# Fitting a nanobody to a Rieske protein

How does a binder grip a surface where hydrophobic side chains sit among carboxylates? Covering the former is favorable, but stripping water from the latter is costly unless they get new polar partners. That was the problem posed by the strands and loops of this site on a Rieske (2Fe-2S) protein from Sphingomonadales.

Target sequence: MIKDAETVKIAVAPLTDIPENGTRTFALHGKSVLVARTPAGVFAIENRCSHALQALEGGKLKGFHIFCPAHGVRFDMRDGSAMGRLTKLPINVWDVEIIDGVIHIGIDVE

Starting nanobody: QVQLVETGGGLVQPGGSLRLSCTASGFIGNFNRWTWYRQAPGKQRELVAVIRGPGGETNYTDSVRGRFTISRDNTKNMVYLQMNSLKPEDTAVYYCNVFSSDSWGQGTQVTVSS

Structure prediction before any mutation:
């Protein structure tokens, strides 16, 4: 029998609360979750760069990537993977779906 | 509403291999957690494999561990199930799913004949 981490689906805000080509941070189950709204999609990622442990809020958005404000480490917001040479440590990402104009995020809980 | 399409099923002899594919479309958002389920005749749908997390962490039900491999391609919104060393008890309709979705595809039939 397979056991999977329990996921809580949380309606957090209308999509219109997120600036186009911008971000907004939410506190969800003790996690700082950054929601990015881009022409390439809507993503929910950990608001902490794995390289410098600094907030990713305020980082540049390009396509499905976000650049850490500290050292410009690039993360793929689809799966959290780090690009380049400064770190190989990914960041957490969470599933997001827009349902009836409202952002829903799937958060893993213990 | 997300739409899921499974392909790659078929008839295969015991010991054979198949690779299943699943495409997700018709949604706004991003899915990082993908699952495969299967349903044999007269039985409940059971979880077979999961891939999740930024590193693509995988887990499997005991009866398929070591024989099946789940993988994903987030750039194509696809998930795969490589099935090796197939056994008659693997005969079922296989379904993929994403993010606690209530939507299901038609599934793809896998038949392992002795």
């Amino acid at each position: 029998m397979i056991k999977d981490a329990e996921t809580v689906k949380i309606a957090v805000a209308p999509l219109t609360d997120i600036p186009e080509n911008g971000t907004r941070t939410f506190a969800l189950h003790g996690k700082s979750v950054l929601v990015a709204r881009t022409p390439a999609g809507v993503f929910a990622i950990e608001n902490r760069c794995s390289h410098a442990l600094q907030a990713l809020e305020g980082g540049k958005l390009k396509g499905f990537h976000i650049f850490c404000p500290a050292h410009g480490v690039r993360f793929d917001m689809r799966d959290g993977s780090a690009m380049g040479r400064l770190t190989k440590l990914p960041i957490n990402v969470w599933d997001v779906e827009i349902i009836d104009g409202v952002i829903h995020i799937g958060i893993d809980v213990e | 509403q997300v739409q899921l399409v499974e392909t790659g099923g078929g008839l295969v002899q015991p010991g054979g291999s198949l690779r299943l594919s699943c495409t997700a479309s018709g949604f706004i958002g991003n899915f990082n957690r993908w699952t495969w389920y299967r349903q044999a005749p007269g039985k409940q749908r059971e979880l077979v494999a999961v891939i999740r997390g930024p590193g693509g962490e995988t887990n499997y039900t005991d009866s398929v561990r070591g024989r099946f491999t789940i993988s994903r391609d987030n750039t194509k919104n696809m998930v795969y199930l490589q099935m090796n060393s197939l056994k008659p008890e693997d005969t079922a309709v296989y379904y993929c799913n994403v993010f606690s979705s209530d939507s299901w595809g038609q599934g793809t039939q896998v038949t392992v004949s002795s």

Nothing here was measured: the structures were predicted, and each effect came from comparing computed complexes. Numbering is sequential along each chain, with no antibody scheme. Every substitution was made in the binder, on the best design up to that point, which I call the parent sequence.

## Design 1: I28->E

I28, in CDR1, lay against target I98 and shared a backbone hydrogen bond with it. After I28->E, predicted affinity was about level with the parent sequence, which was kept. Glutamate preserved both interactions, so isoleucine's branched side chain seemed dispensable. New hydrogen bonds from binder N32 and N74 to target V93 and D79, respectively, brought no clear benefit.

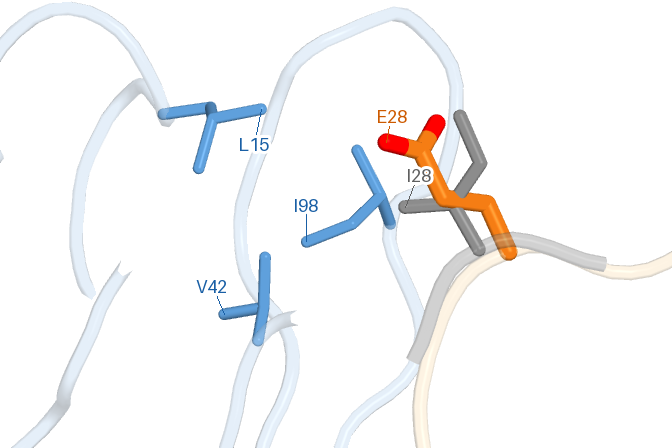
I28->E near target L15, V42 and I98, with the old side chain gray, the new one orange and target residues blue. In every panel, a dashed line is a polar contact in that particular model; a bond that most other predictions lack is treated as absent in the text.

## Design 2: R33->K/G55->R

R33, in CDR1, formed a salt bridge with target D4 and hydrogen-bonded to target D95 through its backbone. G55, in CDR2, had no steady contact. Introducing the pair lowered predicted affinity. K33 kept the backbone bond but traded the salt bridge for a hydrogen bond to target T7, while R55 only grazed target P90. The lost charge pair was a plausible cause, though either substitution could have contributed.

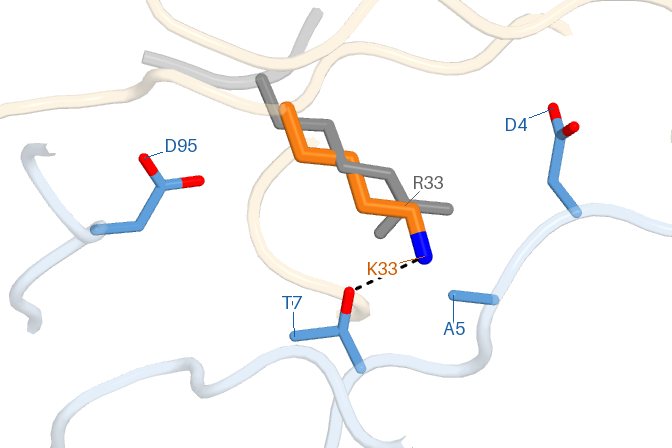
R33->K with target D4, A5, T7 and D95.

## Design 3: R33->Q/P54->Y

R33 paired with target D4, and P54, in CDR2, rested on target P90, I91 and N92. With both substitutions, the complex was predicted to be far less stable. No reliable binding mode emerged, so I could not separate the loss of a positive charge from the addition of a bulky ring.

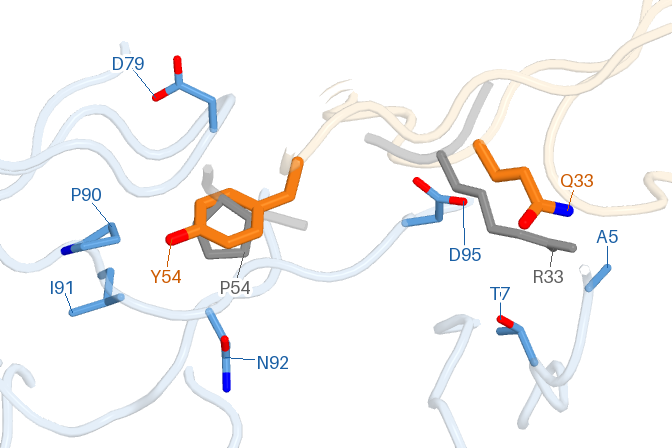
R33->Q/P54->Y with target residues including T7, P90, I91, N92 and D95.

## Design 4: R33->K

Here the arginine that engaged target D4 and D95 was replaced on its own. Predicted affinity was compromised. Lysine kept both the salt bridge and the backbone bond, but binder residue 28 lost its hydrogen bond to target I98, and binder F31 lost contact with target E97. Charge alone was apparently insufficient, and arginine's broad guanidinium group may have helped seat all of CDR1.

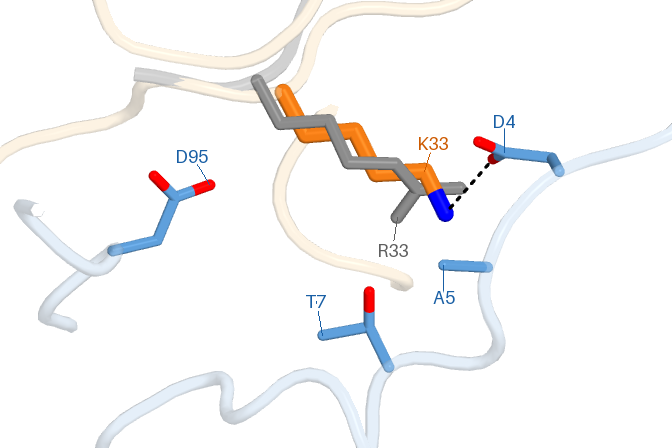
R33->K alongside target D4, A5, T7 and D95.

## Design 5: F31->Y

The ring of F31, in CDR1, lay against target D95 and E97. Compared with the parent sequence, F31->Y was predicted to bind much more weakly, and the binder could not be placed with confidence. Tyrosine adds only a hydroxyl, which perhaps lacked room or a partner, but there were no contacts to confirm this.

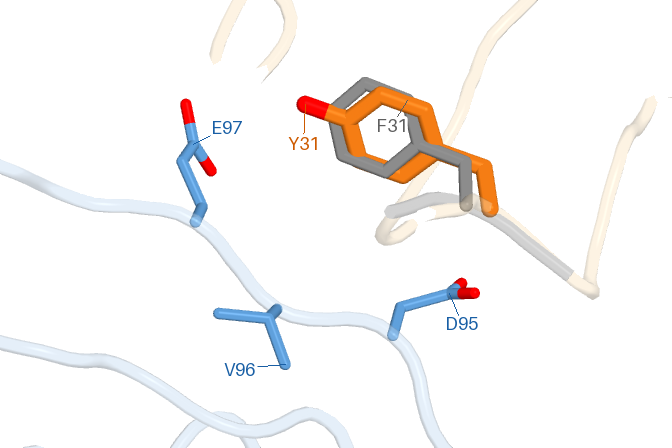
F31->Y near target D95, V96 and E97.

## Design 6: N30->I/P54->D

N30, in CDR1, touched target F43 and hydrogen-bonded to the backbones of target R78 and V96. P54 sat against target P90 through N92. After these substitutions, the binder showed a large predicted loss in affinity and no dependable orientation. Isoleucine cannot form side-chain hydrogen bonds, and aspartate brought negative charge to an acidic site. Either might have been responsible.

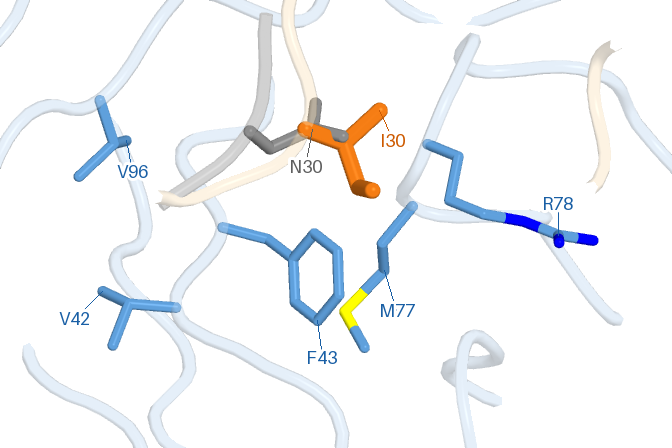
N30->I with target V42, F43, M77, R78 and V96.

## Design 7: V50->S

V50, in CDR2, was in contact with target D4. Introducing serine sharply lowered predicted affinity and left the binding geometry unresolved. My inference was that valine's nonpolar bulk supported the target's N-terminal segment, where binder R33 and R52 both paired with that aspartate.

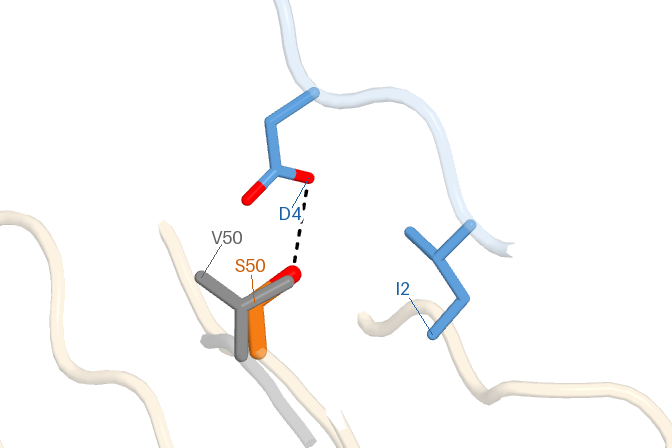
V50->S beside target I2 and D4.

## Design 8: R33->Y

R33 supplied a salt bridge to target D4 and a backbone bond to target D95. With tyrosine there, the modelled complex was much less stable, with no trustworthy arrangement of the chains. A neutral, rigid ring probably could not replace arginine's combination of charge and reach.

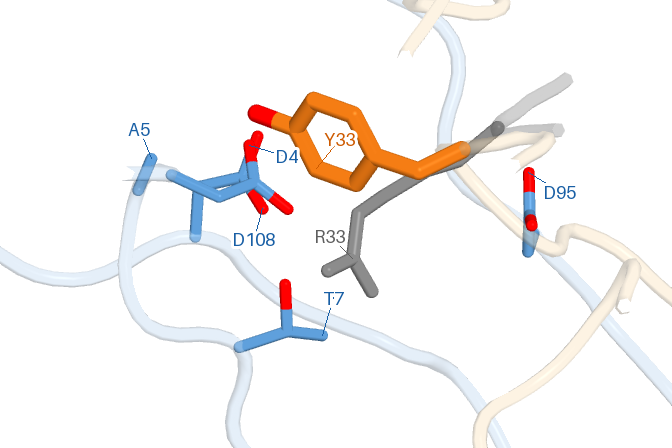
R33->Y laid onto the parent's pose, near target D4, T7, D95 and D108.

## Design 9: I28->E/S101->R

I28 contacted target I98, whereas S101, in CDR3, had no consistent partner. Predicted affinity improved, and this design became the parent sequence. R101 formed a salt bridge with target E97, and the backbone of binder F99 gained a hydrogen bond to target K9. As in design 1, E28 kept the old contacts and binder N74 bonded to target D79. Since I28->E alone had made little difference, the arginine was the likelier source of the gain.

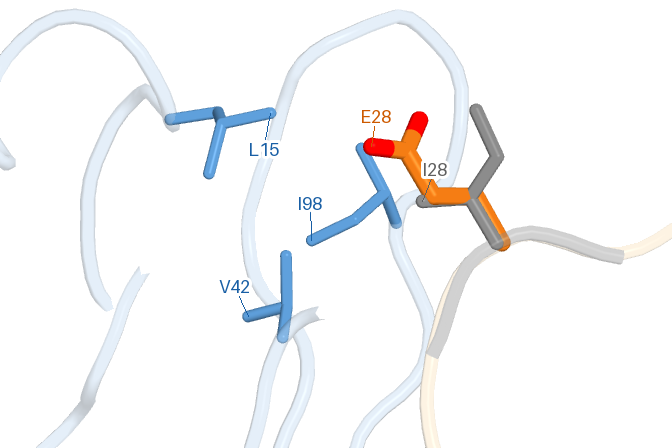
I28->E near target L15, V42 and I98.

## Design 10: R33->W/G55->D

R33 still engaged target D4 and D95, and G55 now shared a backbone hydrogen bond with target D79. Against the new parent sequence, the pair was predicted to be far weaker, and no convincing complex formed. Tryptophan removed a positive charge, while aspartate may have repelled target D79. Their separate effects remained unknown.

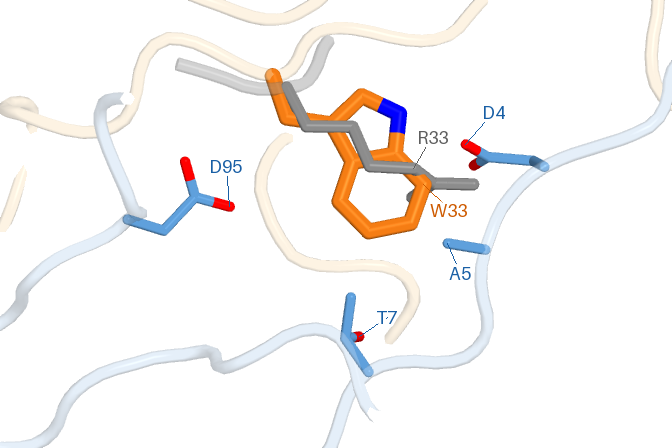
R33->W laid onto the parent's pose, with target D4, A5, T7 and D95.

## Design 11: N30->E/R101->V

N30 touched target F43 and bonded to the backbones of target R78 and V96, while R101 paired with target E97. After both substitutions, predicted affinity fell steeply, and the binder's placement became uncertain. Valine could not keep the salt bridge, and glutamate's side chain, unlike asparagine's, cannot donate a hydrogen bond. Both were plausible causes.

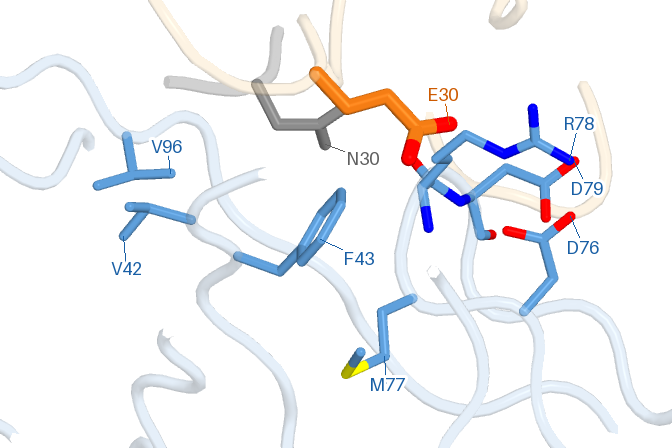
N30->E laid onto the parent's pose, near target F43, R78, D79 and V96.

## Design 12: F31->L

F31 spanned target D95 and E97. Introducing leucine lowered predicted affinity. L31 reached only target D95, and binder F99 lost its bond to target K9 and its contact with target H104. Hydrophobicity alone seemed insufficient, and the flat phenyl ring may also have helped position CDR3.

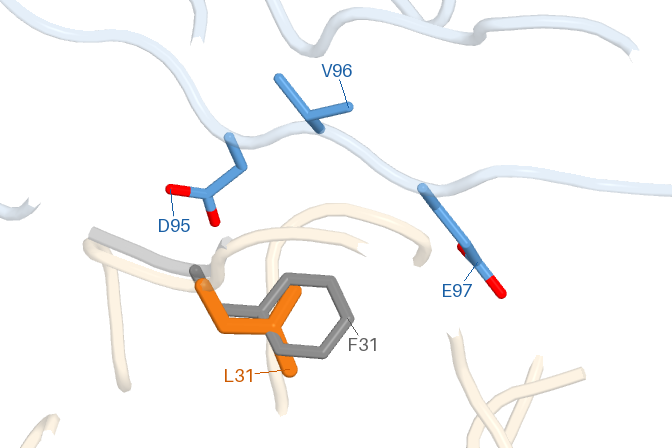
F31->L with target D95, V96 and E97.

## Design 13: P54->G

P54 leaned on target P90, I91 and N92. With glycine in its place, the complex was predicted to be more stable, and this became the parent sequence. G54 gave up those contacts and formed a backbone hydrogen bond with target D79, previously the partner of binder G55. Unlike proline, glycine has a backbone NH and considerable freedom, which probably let CDR2 settle more comfortably.

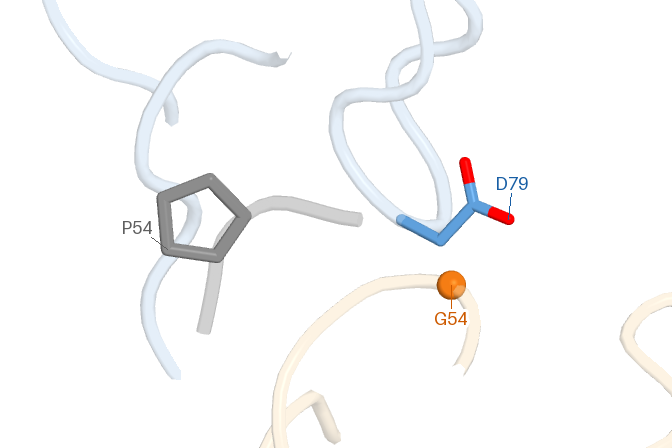
P54->G near target D79, with the old binder laid onto the new pose.

## Design 14: F31->P

F31 still covered target D95 and E97. Predicted affinity for F31->P was compromised. Proline only brushed target D95, binder F99 lost its packing against target K9, H104 and I105, and binder R101 came close to the like-charged target K9. As with leucine, removing the ring appeared to unsettle CDR3.

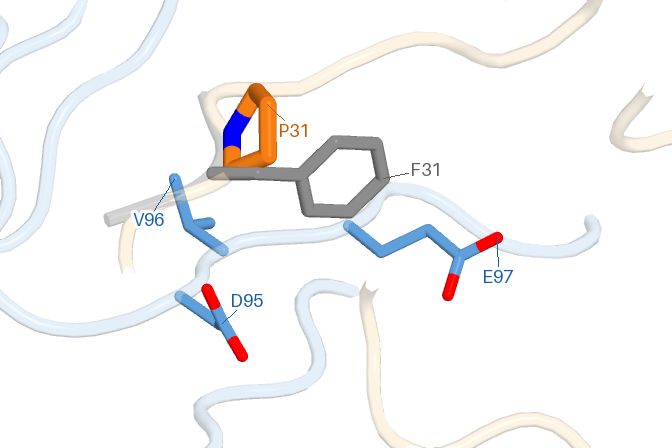
F31->P beside target D95, V96 and E97.

## Design 15: F31->K

This design put a positive charge in place of the ring that lay on target D95 and E97. It was predicted to be far weaker than the parent sequence. The binder shifted, and K31 instead formed salt bridges with target D76 and D79, close to the positive target R78. Binder R52, N59 and N74 lost their bonds to target D4, K3 and D79, respectively. The new charge pairs apparently could not repay that disruption.

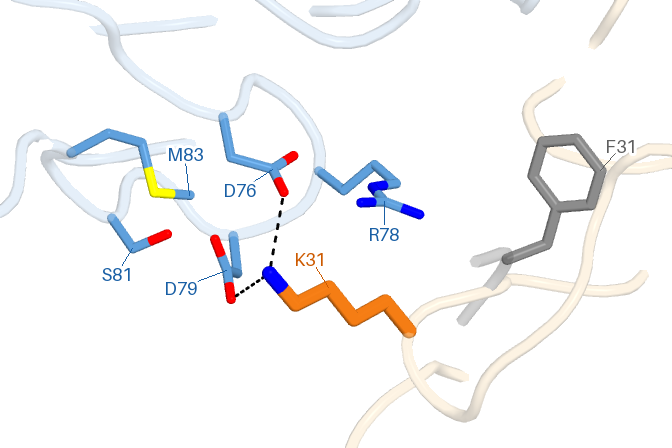
F31->K near target D76, R78 and D79, with the old binder laid onto the new pose.

## Design 16: N30->Y

N30 contacted target F43 and R78 and hydrogen-bonded to the backbones of target R78 and V96. After N30->Y, the binder showed a predicted loss in affinity. Tyrosine kept the packing and the bond to target V96 but lost the one to target R78, which suggested that the small amide mattered. Elsewhere, binder N59 let go of target K3, and binder G55 bonded to target D79.

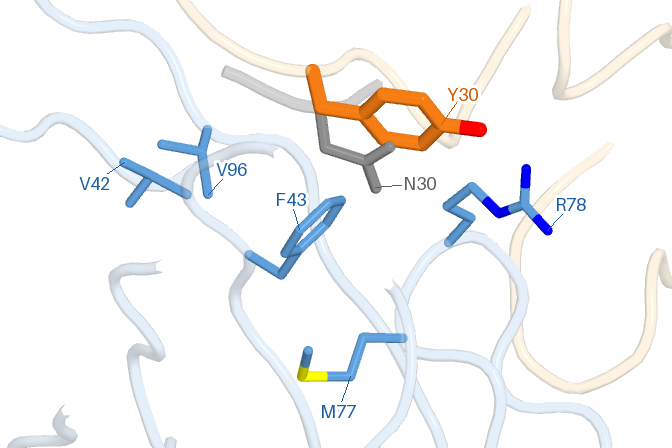
N30->Y with target V42, F43, M77, R78 and V96.

## What this target wants from a binder

The best was design 13, carrying I28->E/P54->G/S101->R. It was predicted to bind far better than the starting nanobody, although confidence in its interface was only moderate.

Final sequence: QVQLVETGGGLVQPGGSLRLSCTASGFEGNFNRWTWYRQAPGKQRELVAVIRGGGGETNYTDSVRGRFTISRDNTKNMVYLQMNSLKPEDTAVYYCNVFSRDSWGQGTQVTVSS

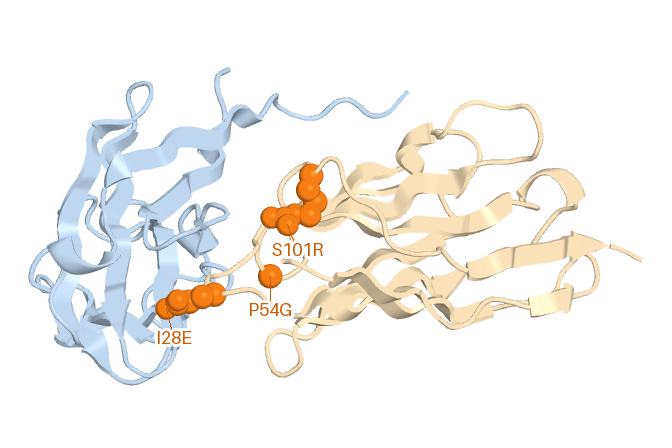
The final complex, with the target pale blue, the binder pale orange and side chains that differ from the start as orange spheres.

The predictions favored a CDR1 that hydrogen-bonded along target D95 through I98, with a small amide at binder position 30, an unmodified phenyl ring at 31 and arginine at 33. Position 28 accepted isoleucine or glutamate. In CDR2, they favored valine over serine at 50 and flexible glycine over proline at 54. In CDR3, arginine at 101 suited target E97. Binder R52, paired with target D4 and D108, and binder F99, lying across the target's strands, also carried the interface but were never varied.

The predictions argued against replacing binder N30, F31, R33 or V50, even with the close relatives tried at 31 and 33. Designs adding acids at 30, 54 or 55 also fared badly, though always alongside another substitution. Positive charge appeared useful where it reached a free carboxylate from a previously idle position, and costly where it displaced an aromatic contact.